# Substitutions in a minibinder against a Tsarbombavirus DUF7349 protein

The target is a DUF7349 domain-containing protein from Tsarbombavirus.

Target sequence: MLIHEFFANKTVATYYGQVSFNEKGENDELPVEHQKELAKIDGYTFVDNAPKKAAPKKPASKAKAEDKEDKE

Starting minibinder sequence: SLNVTEQDLDDIEDEINRLEKMVKAQPRPDPRLLMDLAMAGIAASILLTELKRNGRASPMKVAALRRRVRRLRRRVEALN

All structures and effects on binding described here come from computer prediction, not measurement.

## Asp10Asn

What happens when the binder's Asp10, in helix 1, loses its charge?

Asp10Asn is predicted to be tolerated. The aspartate forms a salt bridge with target Lys10, and the neutral asparagine hydrogen-bonds to the same lysine, so a polar partner appears to be enough. With nothing gained, the starting design remains the parent sequence, on which the next variant is built.

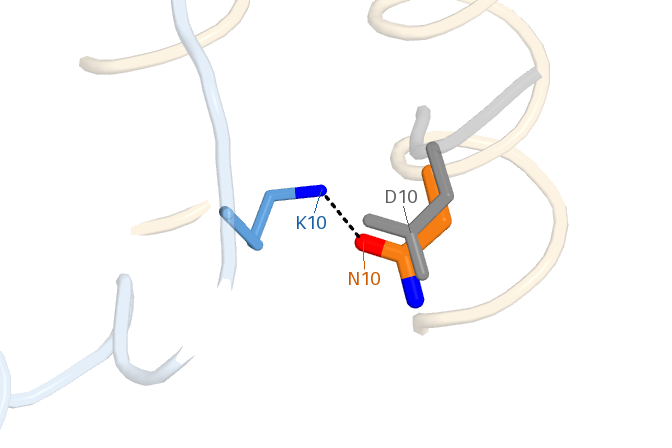
Asp10Asn is shown beside target Lys10, with the old side chain in gray, the new one in orange and the target in blue. These views use one predicted model apiece and draw its polar contacts as dashes; some don't hold up in repeat predictions, and the text doesn't count them.

## Gly41Glu

Can helix 2 take a glutamate in place of Gly41?

Gly41Glu is predicted to weaken binding and is not kept. The glycine only grazes target Ala13, and the variant cannot be placed on the target with confidence. A long, charged side chain may lack room here.

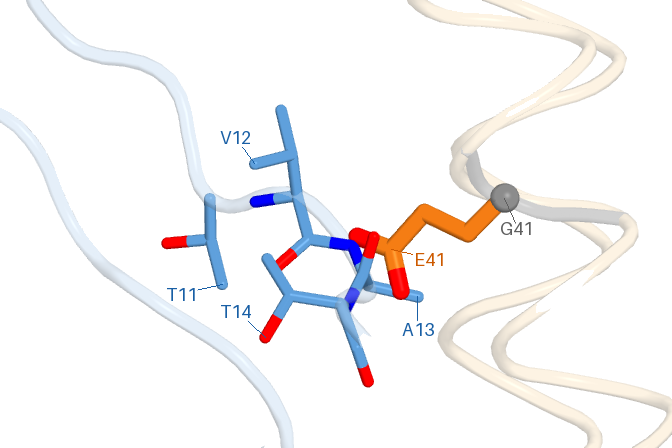
Gly41Glu is laid onto the parent's pose, near target Thr11, Val12, Ala13 and Thr14.

## Ile42Arg

How does arginine fare in place of Ile42, in the middle of helix 2?

The Ile42Arg variant is less likely to bind, by the model. The isoleucine rests against target Thr14, Tyr15 and Ile41, whereas arginine yields no reliable complex. This largely nonpolar patch probably offers little compensation for burying a charge, and Ile42 stays.

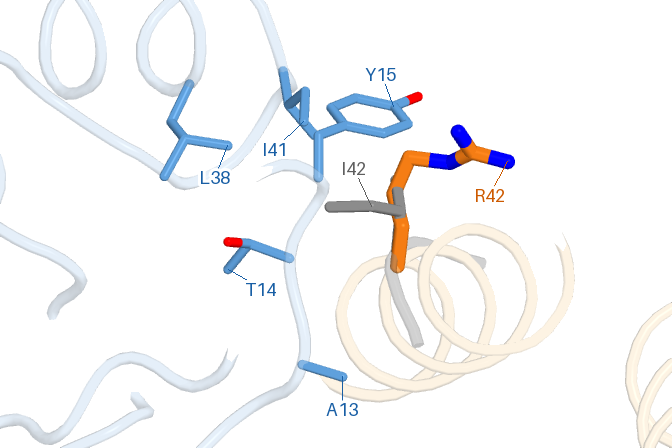
Ile42Arg is overlaid on the parent's pose, with target Ala13, Thr14, Tyr15, Leu38 and Ile41.

## Met35Leu

Does it matter whether binder position 35 holds methionine or leucine?

Predicted binding is essentially unchanged by Met35Leu. The methionine, on helix 2, only brushes target Tyr15, and leucine makes no lasting contact, so there seems to be little to lose. The parent sequence keeps Met35.

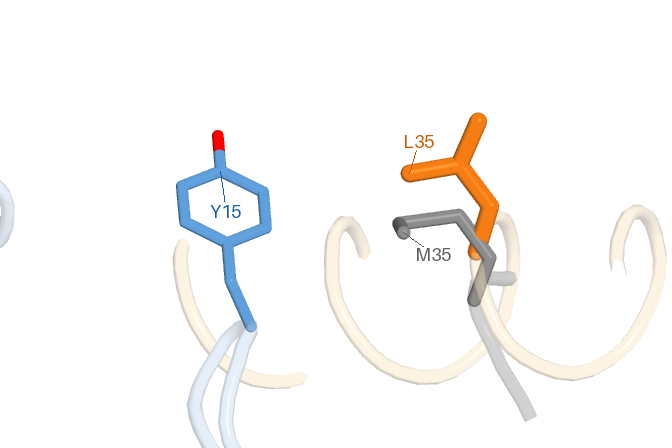
Met35Leu is shown with target Tyr15.

## Arg53Asn

What follows when Arg53 of helix 2 becomes asparagine?

Arg53Asn is predicted to be damaging and is dropped. The arginine lies against target Phe6 and forms a salt bridge with target Asp42, while the variant's placement is uncertain. A short, neutral asparagine presumably has neither the reach nor the charge to do the same work.

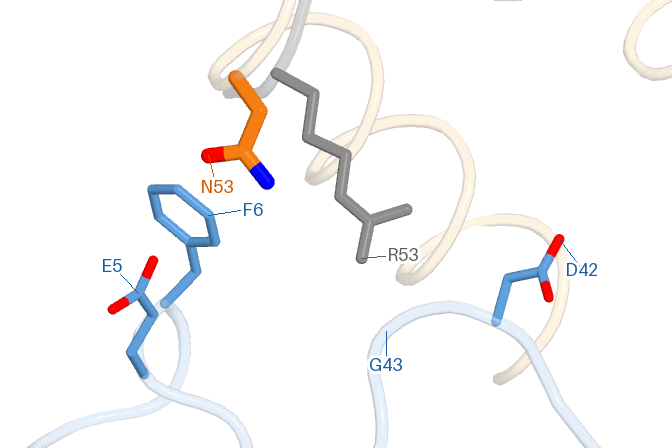
Arg53Asn is shown with target Glu5, Phe6, Asp42 and Gly43.

## Glu13Trp

What does a large aromatic ring do in place of the binder's Glu13?

Predicted binding is reduced with Glu13Trp. The glutamate, on helix 1, sits against target Val12, and with tryptophan no dependable binding arrangement emerges. The rigid ring may be too bulky for the site, and it is not carried forward.

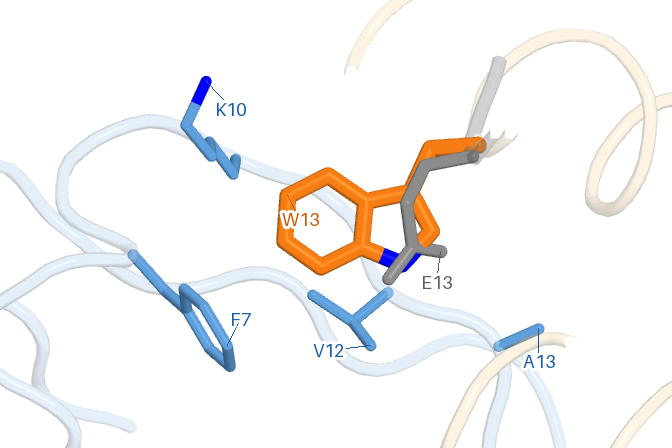
Glu13Trp is shown with target Phe7, Lys10, Val12 and Ala13.

## Glu13Lys

And if the charge at that position is reversed?

Glu13Lys is also predicted to weaken binding, so the parent sequence stands. The model cannot settle on a complex, leaving it unclear what replaces the contact with target Val12. Repulsion from nearby target Lys10 is one plausible cause.

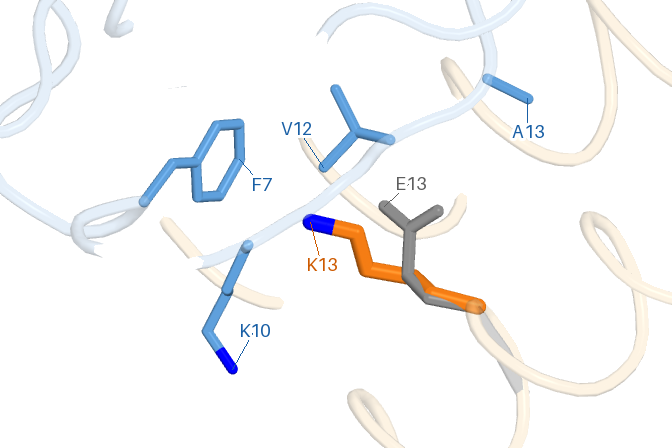
Glu13Lys is laid onto the parent's pose, near target Phe7, Lys10, Val12 and Ala13.

## Ile42Asn

Would a small, uncharged polar residue suit binder position 42?

Ile42Asn is predicted to be damaging and is set aside. Isoleucine's packing against target Thr14, Tyr15 and Ile41 gives way to an uncertain complex. Since both asparagine and arginine fall short, the likely requirement is hydrophobic character and not size alone.

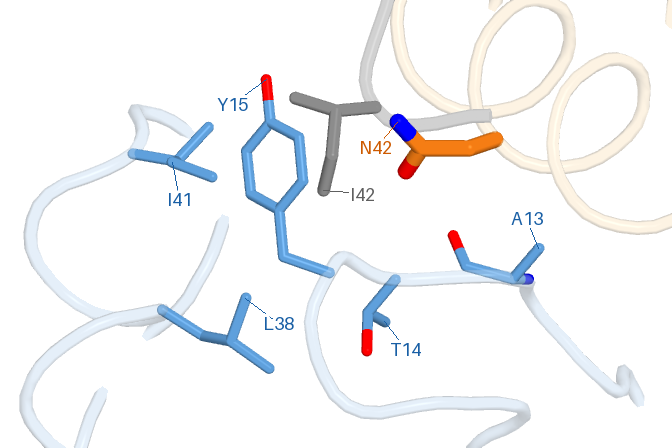
Ile42Asn is shown with target Ala13, Thr14, Tyr15, Leu38 and Ile41.

## Glu20Val and Leu48Tyr

What comes of pairing Glu20Val in helix 1 with Leu48Tyr in helix 2?

Together they are predicted to strengthen binding greatly, and this variant becomes the parent sequence. Val20 packs against target Gln18, to which Glu20 was hydrogen-bonded, and the binder's Asn17 gains a hydrogen bond to that glutamine. Tyr48 keeps leucine's contacts with target Phe7 and Lys10 and also reaches Phe6. Either the rearrangement around the glutamine or the added aromatic packing could help, and this variant cannot separate them.

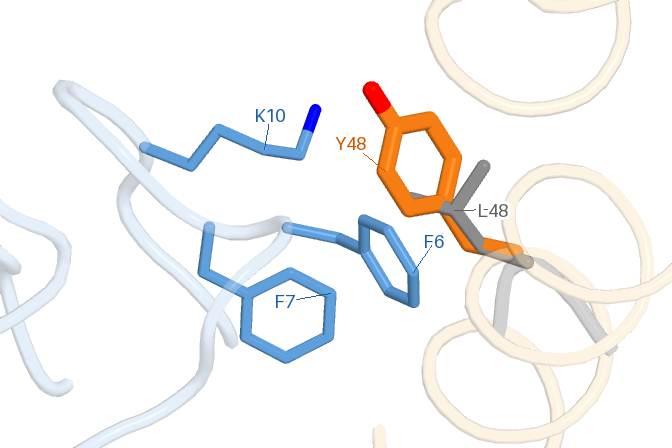
Leu48Tyr is shown with target Phe6, Phe7 and Lys10.

## Ala38Ile

How does the binder respond to a larger hydrophobic residue at Ala38 of helix 2?

With Ala38Ile it is less likely to bind, by the model, so alanine stays. Alanine touches target Thr14 and Tyr15, but isoleucine retains only Thr14, and the binder's Ile42 loses contact with target Ile41. The branched side chain may prop the helix away from the target.

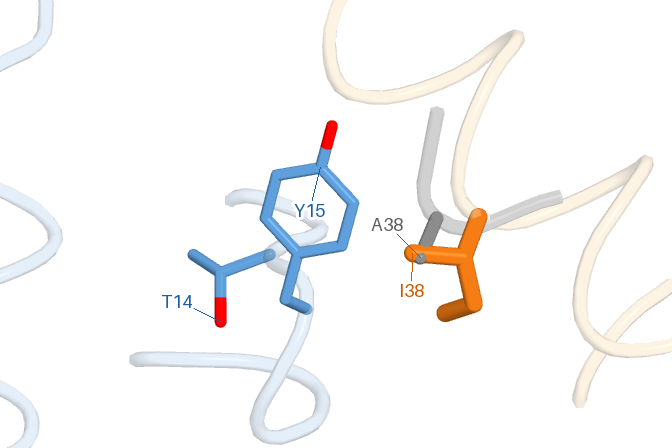
Ala38Ile is shown with target Thr14 and Tyr15.

## Tyr48Ser

What if the binder's Tyr48 shrinks to serine?

Tyr48Ser is predicted to be tolerated. Serine keeps target Phe7 but gives up Phe6 and Lys10, and the binder's Thr49 and Arg53 also lose target Phe6. In possible compensation, binder Ser45 gains packing and a hydrogen bond with target Tyr44. The ring at position 48 thus looks dispensable, although the parent sequence retains it.

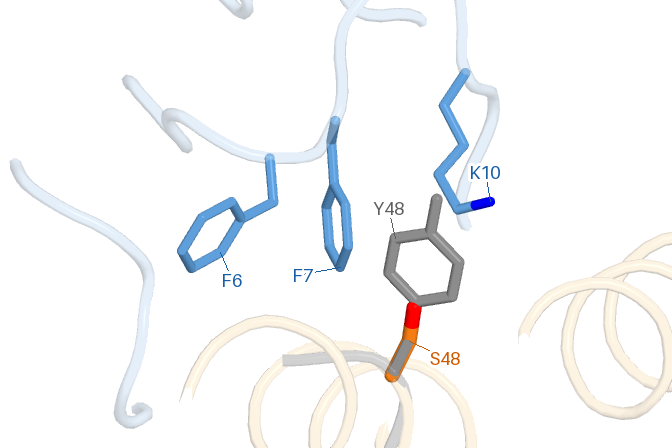
Tyr48Ser is shown with target Phe6, Phe7 and Lys10.

## Asn17His and Lys24His

What is the effect of histidines at both Asn17 and Lys24 of helix 1?

Predicted binding is reduced, and neither substitution is kept. Asn17 hydrogen-bonds to target Gln18 and the backbone of target Thr11, whereas His17 merely leans on Gln18. Lys24 only skims that glutamine, and His24 has no consistent partner. Binder Val20 and Ala38 also lose their packing on target Gln18 and Tyr15, respectively. The lost hydrogen bonds make position 17 the likelier cause, though it is not tested alone.

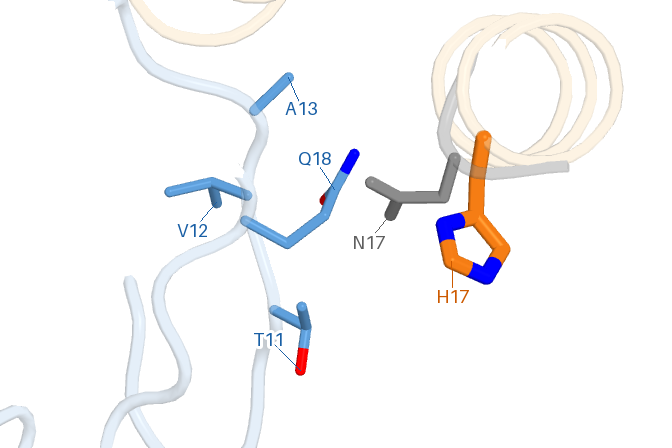
Asn17His is shown with target Thr11, Val12, Ala13 and Gln18.

## Ala38Gly

What happens when binder position 38 has no side chain at all?

Ala38Gly is predicted to be advantageous and joins the parent sequence. Where alanine packed against target Thr14 and Tyr15, glycine makes only glancing contact with them and with Ala13. The gains lie elsewhere: binder Met39 now meets target Tyr15, and binder Ser45 packs against and hydrogen-bonds to target Tyr44. Glycine usually costs helix stability, but here it may let the helix settle closer, which would also fit the opposite result with isoleucine.

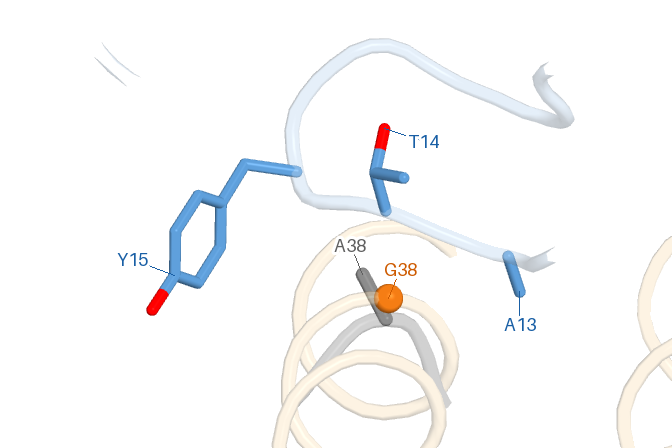
Ala38Gly is shown with target Ala13, Thr14 and Tyr15.

## Asn17Glu and Leu37Lys

How do Asn17Glu in helix 1 and Leu37Lys in helix 2 fare together?

The pair is predicted to weaken binding greatly and is discarded. Glu17 still hydrogen-bonds to target Gln18 but loses asparagine's packing on target Thr11 and the bond to its backbone. Position 37 stays at the fringe of target Ala13 with either residue. Binder Met35 loses its packing on target Tyr15, and binder Ser45 its hydrogen bond to target Tyr44. Unlike an amide, a carboxylate cannot donate a hydrogen bond, which may matter beside this target strand, but Lys37 could share the blame.

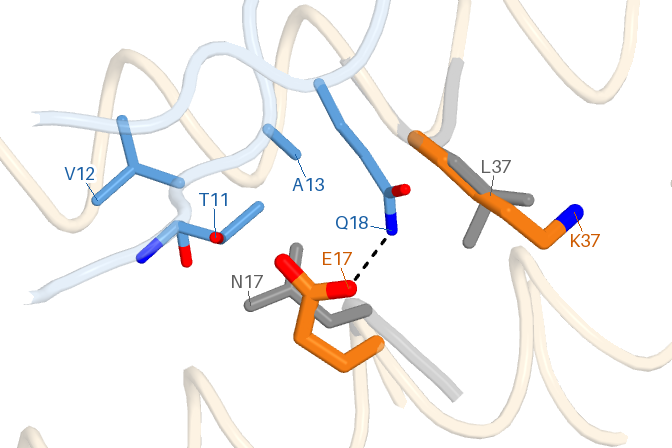
The Asn17Glu and Leu37Lys variant is shown with target Thr11, Val12, Ala13 and Gln18.

## Asn17Asp and Ile42Arg

What results from combining Asn17Asp with Ile42Arg in the binder?

This variant is far less likely to bind, by the model, and is not carried forward. In the parent sequence, Asn17 bonds to target Thr11 and Gln18, while Ile42 covers target Thr14, Tyr15 and Ile41. The variant gives no trustworthy complex to compare. Ile42Arg was already unfavorable alone, and losing the amide at position 17 may add to the cost.

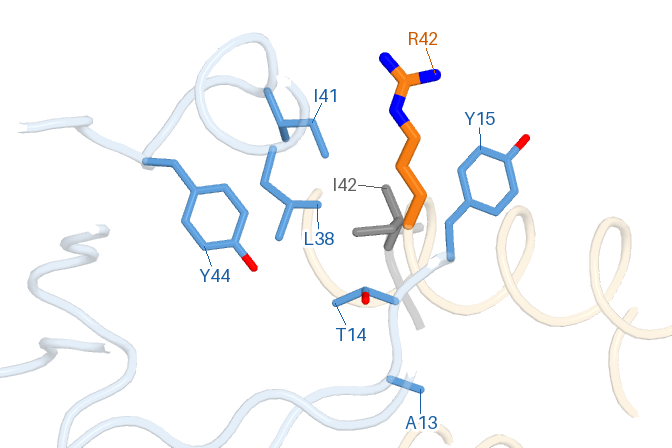
Ile42Arg is shown with target Ala13, Thr14, Tyr15, Leu38, Ile41 and Tyr44.

## Glu13Ile

How does isoleucine compare with glutamate at binder position 13?

Predicted binding is improved, and Glu13Ile is kept. In the parent sequence, Glu13 forms a salt bridge with target Lys10. Isoleucine gives this up and only brushes target Thr11, while binder Thr49 loses its packing against target His4. These contacts do not explain the improvement.

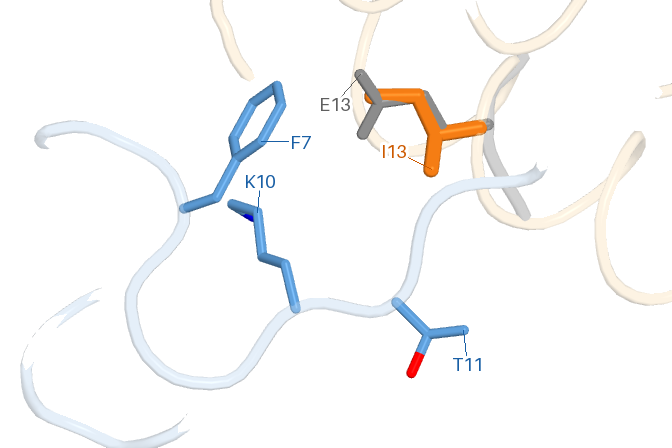
Glu13Ile is shown with target Phe7, Lys10 and Thr11.

## Glu13Ile, Glu20Val, Ala38Gly and Leu48Tyr together

Which design ranks highest overall?

The variant with these four substitutions does. It is predicted to bind far better than the starting design, and its interface is modelled with confidence.

Final sequence: SLNVTEQDLDDIIDEINRLVKMVKAQPRPDPRLLMDLGMAGIAASILYTELKRNGRASPMKVAALRRRVRRLRRRVEALN

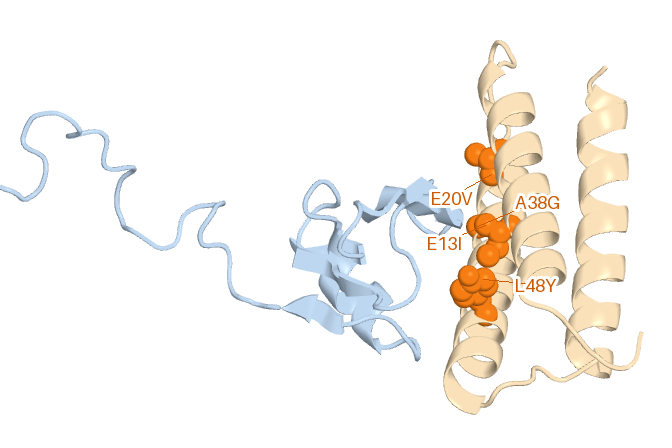
The whole final complex is shown with the target in pale blue, the binder in pale orange and the side chains that differ from the start as orange spheres.

What does this target want from a binder?

The predictions favor hydrophobic side chains on helix 2: Ile42 against target Thr14, Tyr15 and Ile41, with Met35 and Met39 also on Tyr15. Glycine is preferred beside them at positions 38 and 41, probably to allow a close approach. Farther along, binder Ser45 and Thr49 hydrogen-bond to target Tyr44 and His4, respectively, and a long, positive Arg53 pairs with target Glu5 and Asp42 while resting on Phe6. Position 48 accepts tyrosine or serine.

On helix 1, they favor the neutral amide of Asn17 for bonding to target Gln18 and the Thr11 backbone. Valine at position 20 also meets that glutamine, though it is never tested alone. Position 13 does best with isoleucine, and position 10 can offer target Lys10 either aspartate or asparagine.

The predictions argue against polar or charged residues at binder position 42, added bulk at 38, glutamate at 41, tryptophan or lysine at 13, and asparagine at 53. Replacing Asn17 also looks unfavorable, although that evidence comes only from paired substitutions.